# An antibody Fv against cyclin-dependent kinase inhibitor 3

The target was cyclin-dependent kinase inhibitor 3 from Clupeocephala, or possibly one domain of it: MRTNDFDSSSDEDDIREEELTPFHISWIPLSVVGSSQYLGICALPGCKYKDIRRNLLRDVEELQSQGVQDVFVFCTRGELSKYRVPSLLEAYGQIGFRVHHRPFSDGDAPELEHCCRILEELKHSLDNNRRTVLHCYGGLGRSGLIAACLLLQLSLTMTPNKAIEILREHRGGGAIQTIKQYNFLHEFRDKFVLYQETRDEPKERCVSR

The starting binder was an antibody Fv: VH: EVQLQQSGPELVKPGASVKMSCKASGYTFTDYAMHWVKQKPGQGLEWIGYIDPLLDITKYNEKFKGKATLTSDKSSSTAYMELSSLTSEDSAVYYCARMDDDYYWGQGTLVTVSA VL: DIVMTQSPATLSVTPGDRVSLSCRASQSIEDSLHWYRQKSHESPRLLIKYANELESGIPSRFSGSGSGSDFTLSINSVEPEDVGVYYCQNDEDEPLTFGSGTKLEIK

A model of the two together, with the target as the first chain:
């Protein structure tokens, strides 16, 4: 007999369902860059801040119901605390998600090496056919930037403007939010090619002394 | 009105254990983590850890692992902290607190460890 | 662990004085810095959150400034009820850490 269910649902959860902020995962088709995979983008699950009122358990269950296996989190620990989900990464672990906590500051772009590390992990996840989601606070600025960089990495004919267009079509007009993020995206391919060339140099000639 | 009501003072012997409570009212208990903070008489504040009562997730300051155990009871909206193997260094006031957009502190539980 | 260093340890003032209390973090904590006042035999009370956001119900004579690693709490005209110990707190990384406090006294 299930007595715990009755006690846990008797008070406020039923009444508040109508007032919860919607939680939506946007699935970006990667067919435009030659992949049969999709990349998910969402806002911060369980976030409680100003007018945003989500429920952590409900939002994590939604990720699970859509078959998510890998989650990339760009929020800092301080942001997770501020938005009242300090246990988010642990909750993901309990569900069995592969957690990639790769924070960088809101409104900013990552350092190039950090971005490249994120993209390597993303590519690895997608190459293993794992359903993968990115999120930050809003799922627009930081997550949009990383998703756009992935599109540029996967296709040499992809342009920054086209990448932004694709993201805004599937996620909304707020994807890529700041001048810093815009500039990083437009500089990304040249910097990425250079980064790859220096990393691929033979070990015997490595200048890291 | 949000209130955090803590259990009364404890006088205990070295080597014993003590368990104190923090009863929450005026909000949805499982929506917020409950933090615990230690303050020795006349001294500063030291974060012990927190419990997320929704998922029973705990985090501890490494200094207090093995000393403090945090639990909660959703049905009574009560958080608990147990201190084990008490020494004179554990004599302090212990606070429970919500440390988020709205900050609320309990009144404190005085623990005195005396031979 | 992020070490929070407060200065001065004690500050003795006359009512009406403008005072500033300093808090330095051992590494950047962006704006994740909170200020508390604790009066004798009371629980801590939040004054300022996130470096510069005044908590509801706190008088406007209190203000906070700074970001990164250097933070200041200012009281533009000290009143007798401001006596107590002031703590800053890191909330950027765990463990959460507090400064050692600045005791504010009236001469």
């Amino acid at each position: 007999m299930r007595t715990n269910d009755f006690d846990s649902s008797s008070d406020e959860d039923d009444i508040r369902e109508e007032e919860l902020t919607p939680f939506h995962i946007s699935w970006i088709p990667l067919s435009v860059v030659g992949s049969s995979q999709y990349l998910g983008i969402c806002a911060l699950p369980g976030c409680k801040y100003k007018d945003i009122r989500r429920n952590l358990l409900r939002d994590v269950e939604e990720l699970q119901s859509q078959g998510v296996q890998d989650v990339f989190v760009f929020c800092t620990r301080g942001e997770l605390s501020k938005y009242r989900v300090p246990s988010l990464l642990e909750a993901y672990g309990q569900i069995g998600f592969r957690v990639h906590h790769r924070p960088f500051s809101d409104g900013d772009a990552p350092e190039l090496e950090h971005c490249c590390r994120i993209l390597e992990e993303l590519k690895h996840s997608l190459d293993n056919n794992r359903r993968t989601v990115l999120h930050c606070y809003g799922g627009l600025g930081r997550s949009g930037l990383i998703a756009a960089c992935l599109l540029l990495q996967l296709s040499l004919t992809m342009t920054p403007n086209k990448a932004i267009e694709i993201l805004r079509e599937h996620r909304g007009g707020g994807a890529i939010q700041t001048i810093k993020q815009y500039n990083f995206l437009h500089e990304f391919r040249d910097k990425f090619v250079l980064y790859q060339e220096t990393r691929d140099e033979p070990k015997e000639r490595c200048v890291s002394r | 009105e949000v209130q955090l009501q803590q259990s009364g003072p404890e006088l205990v012997k070295p080597g014993a254990s003590v368990k104190m409570s923090c009863k929450a009212s005026g909000y949805t208990f499982t929506d917020y983590a409950m933090h615990w903070v230690k303050q020795k008489p006349g001294q500063g504040l030291e974060w012990i850890g927190y419990i997320d009562p929704l998922l029973d997730i705990t985090k501890y300051n490494e200094k207090f692992k093995g000393k403090a155990t945090l639990t909660s009871d959703k049905s009574s909206s009560t958080a608990y902290m147990e201190l084990s193997s008490l020494t004179s260094e554990d004599s302090a006031v212990y606070y429970c607190a919500r440390m988020d957009d709205d900050y609320y502190w309990g009144q404190g539980t005085l623990v005195t460890v005396s031979a | 662990d992020i070490v929070m260093t407060q200065s001065p340890a004690t500050l003795s003032v006359t009512p009406g004085d403008r005072v500033s209390l300093s808090c330095r973090a051992s590494q950047s904590i962006e704006d994740s810095l909170h200020w508390y006042r604790q009066k004798s035999h009371e629980s801590p009370r939040l004054l300022i959150k996130y470096a510069n956001e005044l908590e509801s119900g706190i008088p406007s004579r209190f203000s906070g400034s700074g970001s990164g690693s250097d933070f200041t709490l200012s009281i533009n005209s000290v009143e007798p009820e401001d006596v107590g110990v002031y703590y800053c707190q890191n909330d950027e990384d765990e463990p959460l850490t507090f400064g050692s406090g600045t005791k504010l006294e009236i001469k």

Residues are numbered sequentially along each chain, rather than by an antibody convention. Binder residues carry the prefix VH or VL, and those without a prefix belong to the target.

The site combined helical residues (L56, L57, R77, G78, S81, K82, E90, A91 and Q94) with loop residues (T76, R84, P86, S87 and S105). In the starting model, CDR-H2 covered L57 and the stretch from P86 to Q94, while VH Y32 met R84. CDR-L3 faced R77, G78 and S81, flanked by VL Y50 against K82 and VL E30 at S105.

All structures and outcomes here were computed, and none was confirmed by experiment. Each variant was made from, and compared with, the best design so far, called the working design.

## VH D52->L, VH I57->K and VL S32->Q

VH D52 rested against S87 and hydrogen-bonded to it. Its CDR-H2 neighbour VH I57 lay across S87, E90, A91 and Q94, and VL S32 only grazed G78.

The variant came out far behind in the prediction and was dropped. It could not be placed reliably on the target, so its contacts were unknown. Leucine cannot form aspartate's side-chain hydrogen bond, and lysine replaces a compact hydrocarbon with a flexible, charged chain. Either may have hurt, as may the larger glutamine.

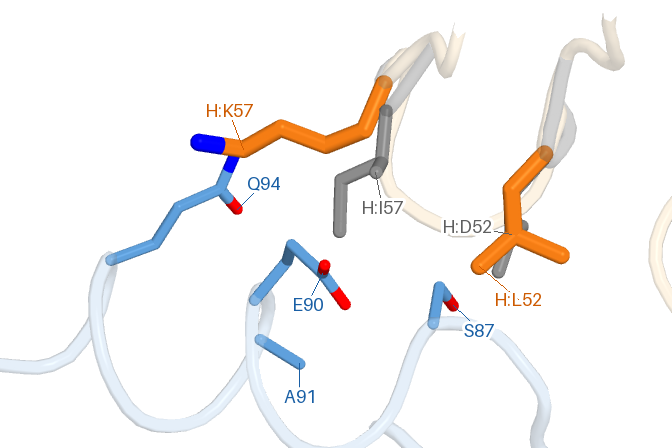
VH I57->K and VH D52->L near S87, E90, A91 and Q94, with the variant laid onto the earlier pose, old side chains in gray, new ones in orange and target residues in blue. Dashes in these pictures mark polar contacts in a single prediction; the text counts only contacts that most of the models share.

## VH D100->E, VH Y103->N and VL E94->Y

In CDR-H3, VH D100 brushed R84, and VH Y103 had no persistent contact with the target. VL E94, in CDR-L3, lay against R77 and formed a salt bridge with it.

Together these edits were predicted to improve binding, and all three entered the working design. VH E100 reached P86, VL Y94 lay against R77 without the salt bridge, and VH N103 stayed clear of the target. VH Y50 gained a hydrogen bond to S87, while VH K59 lost its close packing with E90. Glutamate's extra reach or tyrosine's broad face against the arginine could have helped, but no edit could be credited alone.

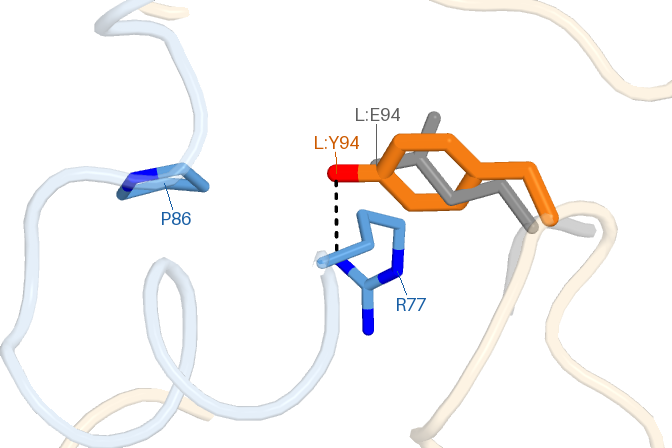
VL E94->Y, shown with target residues R77 and P86.

## VH I57->F, VL E92->P and VL Y94->D

VH I57 now touched S87, E90 and Q94. The backbone of VL E92 was hydrogen-bonded to that of G78, and VL Y94 leaned on R77.

The prediction put this variant far behind, with no dependable binding mode, and it was discarded. Phenylalanine may have been too bulky for the helix surface. Proline restricts the backbone and has no amide hydrogen, which could have disturbed CDR-L3, and aspartate offers R77 little surface. These possibilities could not be separated.

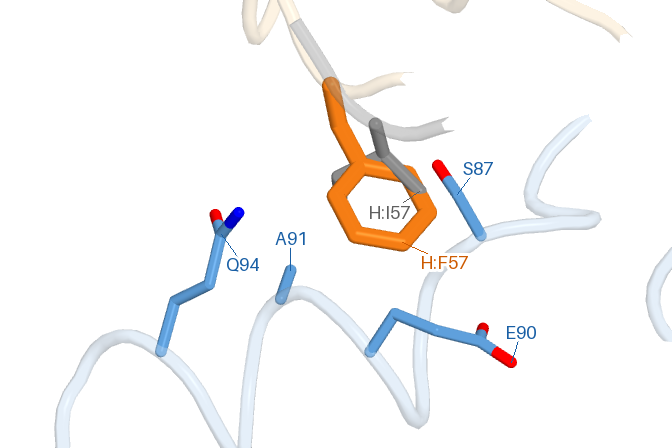
VH I57->F beside S87, E90, A91 and Q94.

## VH Y50->T, VH D52->T and VH I57->T

Three CDR-H2 positions became threonine. VH Y50 and VH D52 had both hydrogen-bonded to S87, and VH I57 had covered S87, E90 and Q94.

Binding was predicted to be greatly impaired, and the edits were not kept. No trustworthy arrangement of the complex emerged. Threonine lacks tyrosine's reach, aspartate's charge and part of isoleucine's nonpolar surface, so the contacts around S87 may have been weakened from several sides at once.

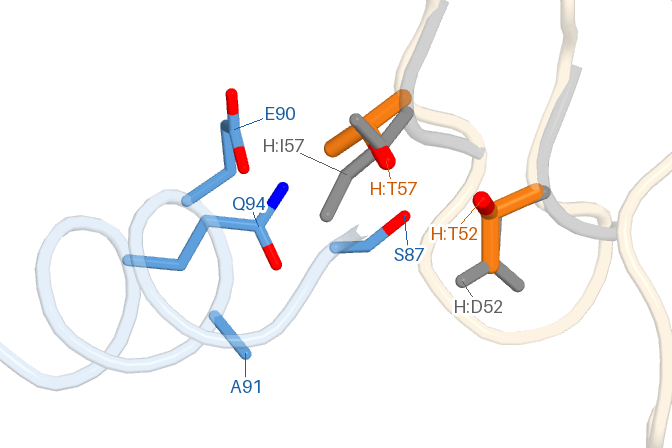
VH I57->T and VH D52->T near S87, E90, A91 and Q94, with the variant laid onto the earlier pose.

## VH Y32->F, VH D52->E and VL S32->G

VH Y32, in CDR-H1, both packed against R84 and hydrogen-bonded to it. VH D52 did the same with S87, and VL S32 lay at the fringe of G78.

This variant fell far behind in the prediction and was set aside. VH F32 and VH E52 still touched their partners, but neither kept its hydrogen bond, and VH Y50 also lost its bond to S87. VL G32 made no lasting contact. VH I57 gained contact with A91, and VL E92 a hydrogen bond to T76. The lost bonds were a plausible cause: even conservative edits can remove a needed hydroxyl or carry a carboxylate past its partner.

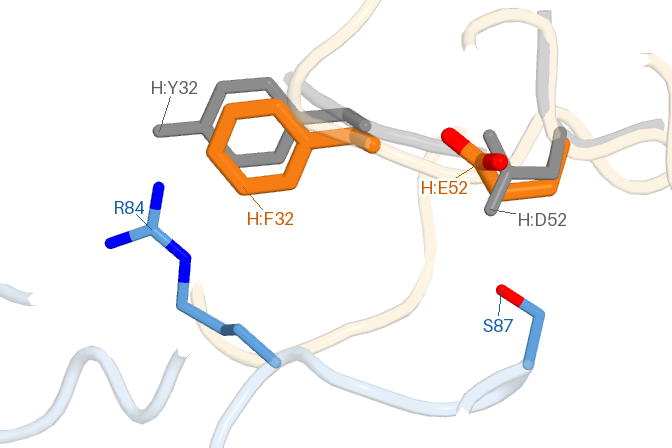
VH D52->E and VH Y32->F, shown with S87 and R84.

## VH E100->M

VH E100, which rested on P86, was replaced by an uncharged side chain of similar length.

The edit was predicted to impair binding, so glutamate stayed. VH M100 only skimmed S81 and no longer packed against P86. Elsewhere, VH D31 met K48 and VH I57 met A91. Besides the lost packing, removing a negative charge near the basic K82 and R84 may have been costly, although no salt bridge had been seen from this position.

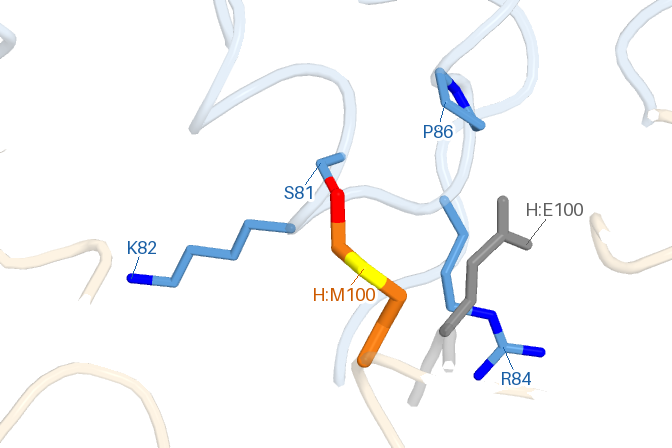
VH E100->M among S81, K82, R84 and P86.

## VH I57->N

VH I57, lying over S87, E90 and Q94, was exchanged for a polar residue of similar size.

On its own, this edit left the variant far behind in the prediction, without a credible placement on the target, and it was rejected. Isoleucine probably supplied a well-fitting nonpolar surface against the helix, since even polar residues such as E90 and Q94 have hydrocarbon stems to pack against. A need for both that shape and that character would also fit the earlier variants with lysine, phenylalanine and threonine here, though those carried other edits.

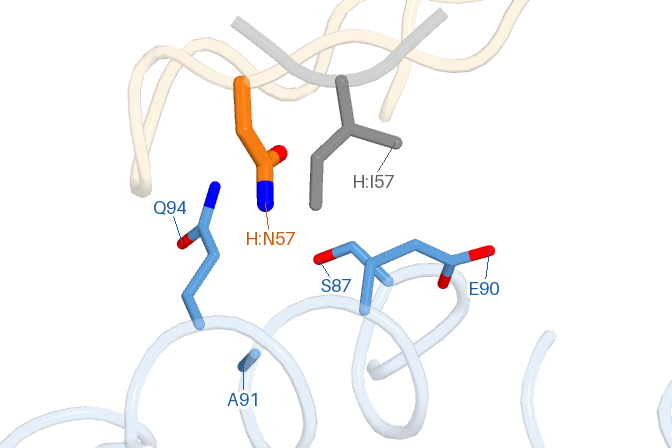
VH I57->N beside S87, E90, A91 and Q94.

## VH E100->D, VL S32->N and VL Y94->D

This variant restored the original aspartate in place of VH E100, which touched P86. It also altered VL S32, at the edge of G78, and VL Y94, against R77.

A large loss of binding was predicted, and the working design stood. The Fv settled in a different position, with only glancing contacts from VH D100 to R84, VL N32 to K82 and VL D94 to S81. The hydrogen bonds from VH Y50 to S87 and VL E30 to S105 disappeared, as did the packing of VH D101 against R84. The aspartates may have been too short to reach P86 and R77, but the asparagine could also have contributed.

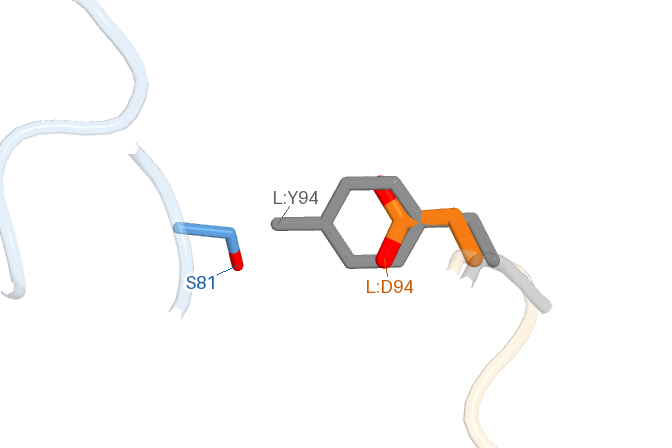
VL Y94->D near S81, with the old binder laid onto the new pose.

## VH A33->V

VH A33, next to VH Y32 in CDR-H1, had no consistent contact with the target.

The variant came out ahead in the prediction and became the working design. VH V33 now packed against P86, although VH Y50 gave up its hydrogen bond to S87. Valine's two additional methyl groups probably filled space beside the nonpolar proline ring that alanine could not reach.

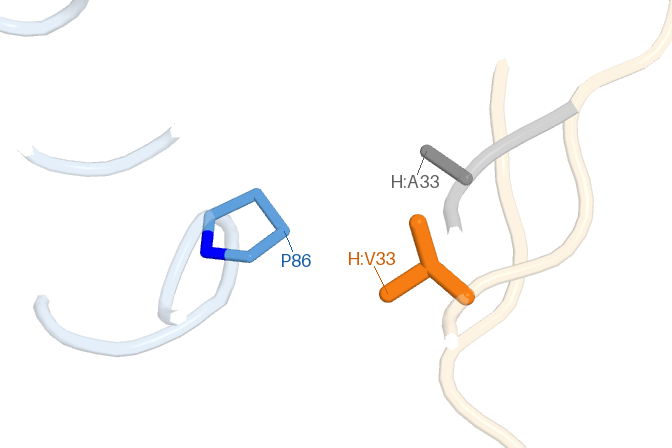
VH A33->V next to P86.

## VL E92->Y

VL E92 engaged the target through a backbone-to-backbone hydrogen bond with G78.

Predicted binding was essentially unchanged, and the edit was not adopted. VL Y92 lay against T76, the G78 bond was no longer seen, and VL Y50 gained a hydrogen bond to the K82 backbone. The gains and the loss may have balanced, and an acidic side chain seemed unnecessary here.

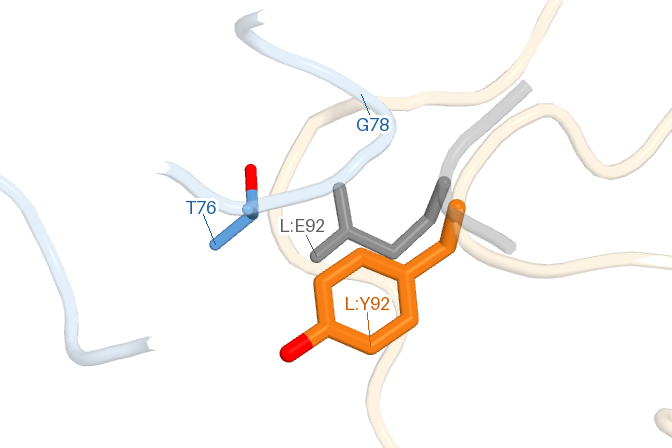
VL E92->Y, shown with T76 and G78.

## VL Y94->Q

By this stage, VL Y94 hydrogen-bonded to R77 as well as lying against it.

The variant came out level in the prediction, and tyrosine was retained. VL Q94 kept both interactions while the Fv repositioned. VH D31 met K48, VH L55 met L56 and VH Y50 hydrogen-bonded to E90, whereas VH I57 left S87. R77 apparently needed no aromatic ring, only a side chain long enough to lie alongside it and offer a polar group.

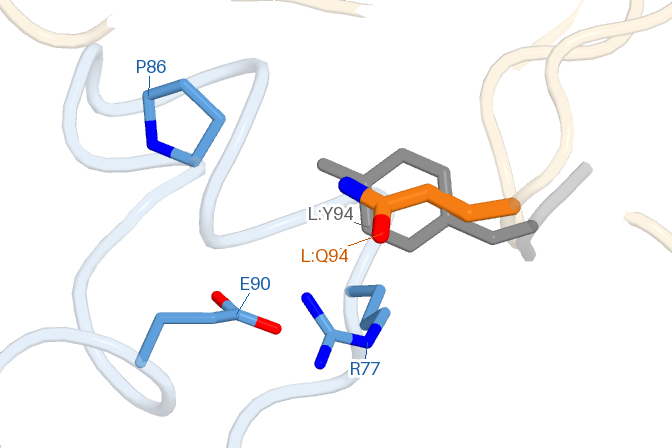
VL Y94->Q, shown with R77, P86 and E90.

## VH D56->A

VH D56 sat in CDR-H2 between the contacting residues VH L55 and VH I57, but did not itself engage the target.

The edit made no appreciable difference to the prediction and was left out. Alanine made no regular contact either. The side chain probably contributed little to recognition, despite its place in a closely engaged loop.

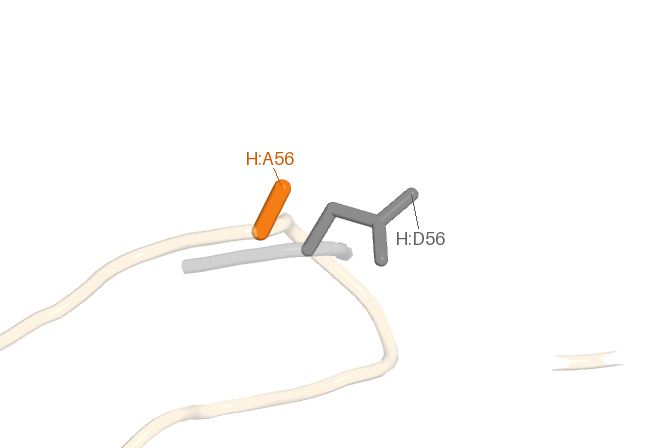
VH D56->A, with no target residue near enough to be drawn.

## VH E100->W

In the current working design, VH E100 made only light contact with S81, R84 and P86.

With tryptophan, the variant came out behind in the prediction and was not carried forward. Yet VH W100 packed against all of those residues and hydrogen-bonded to the S81 backbone, so the contacts did not explain the result. Like methionine, tryptophan removed a negative charge near basic residues, which may have mattered more than the added surface.

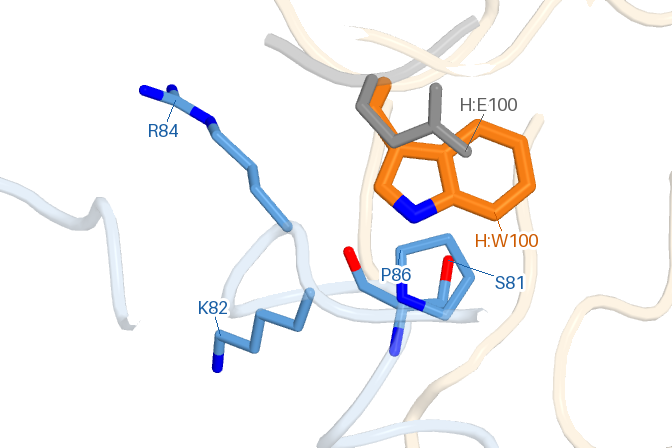
VH E100->W among S81, K82, R84 and P86.

## VH D31->N

VH D31, in CDR-H1, made marginal contact with R84. The edit removed its charge while preserving its size.

The prediction scarcely moved, and aspartate was kept. VH N31 brushed D13, D14 and R84 without settling against any of them. Charge appeared to count for little at this peripheral position.

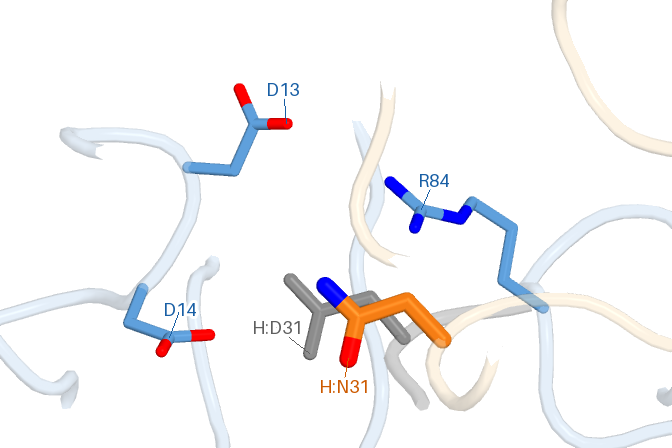
VH D31->N near D13, D14 and R84.

## VH D31->E, VL E30->H and VL N52->D

VH D31 lay just within reach of R84, VL E30 hydrogen-bonded to S105, and VL N52 stood apart from the target.

The combination was predicted to bind about as well as the working design and did not replace it. VH E31 formed salt bridges with R53 and R84, VL H30 merely grazed T76 and S105, and VL D52 remained out of contact. As the Fv moved, VH Y50 hydrogen-bonded to E90 and VL Y50 to the K82 backbone, but VH I57 lost S87 and VL E92 lost its bond to G78. The new interactions may simply have offset those given up.

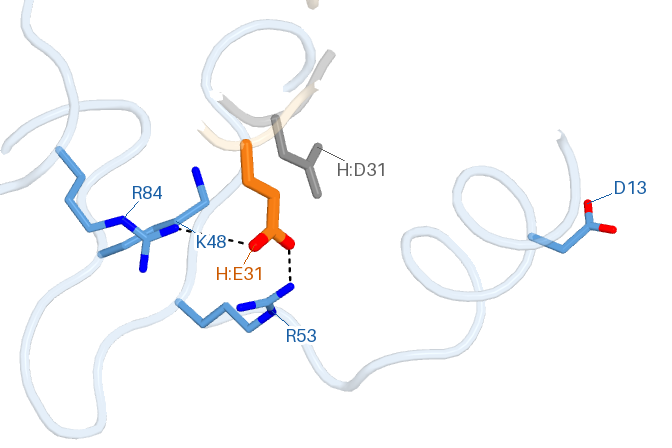
VH D31->E, shown with D13, K48, R53 and R84.

## The final design

The best design overall carried VH A33->V, VH D100->E, VH Y103->N and VL E94->Y: VH: EVQLQQSGPELVKPGASVKMSCKASGYTFTDYVMHWVKQKPGQGLEWIGYIDPLLDITKYNEKFKGKATLTSDKSSSTAYMELSSLTSEDSAVYYCARMEDDNYWGQGTLVTVSA VL: DIVMTQSPATLSVTPGDRVSLSCRASQSIEDSLHWYRQKSHESPRLLIKYANELESGIPSRFSGSGSGSDFTLSINSVEPEDVGVYYCQNDEDYPLTFGSGTKLEIK

It came out far ahead of the starting Fv in the prediction, and its interface was modelled with confidence.

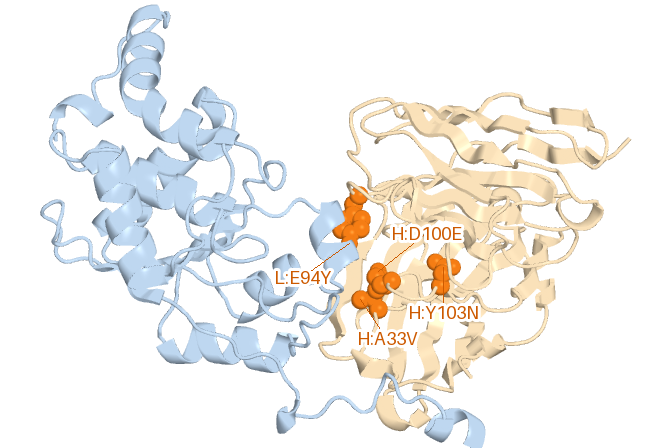
The whole final complex, with the target in pale blue, the binder in pale orange and side chains that differ from the start as orange spheres.

## What the target wants from a binder

The predictions favored close, compact packing along the stretch from R84 to Q94. The clearest evidence came from single edits, which supported isoleucine at VH 57, over S87, E90, A91 and Q94, and valine at VH 33, against P86. Around these, the final model used hydrogen bonds from VH Y32 to R84, VH Y50 to the P86 backbone and VH D52 to S87. VH D101 and VH K59 formed salt bridges with R84 and E90, respectively, while VH L54 and VH L55 covered L57 and A91. These supporting positions were never edited alone.

At VH 100, glutamate was favored over methionine or tryptophan. At VL 94, a long polar partner for R77, either tyrosine or glutamine, served about equally. VL D91 at S81 and VL Y50 at K82 contributed untested contacts, while VH 31, VH 56 and VL 92 tolerated the edits tried.

The predictions argued against asparagine at VH 57 and large uncharged residues at VH 100. Replacing VH D52 or VL S32, or putting aspartate at VL 94, was also suspect, though only from combined edits. Added contacts, even salt bridges, did not by themselves ensure better predicted binding.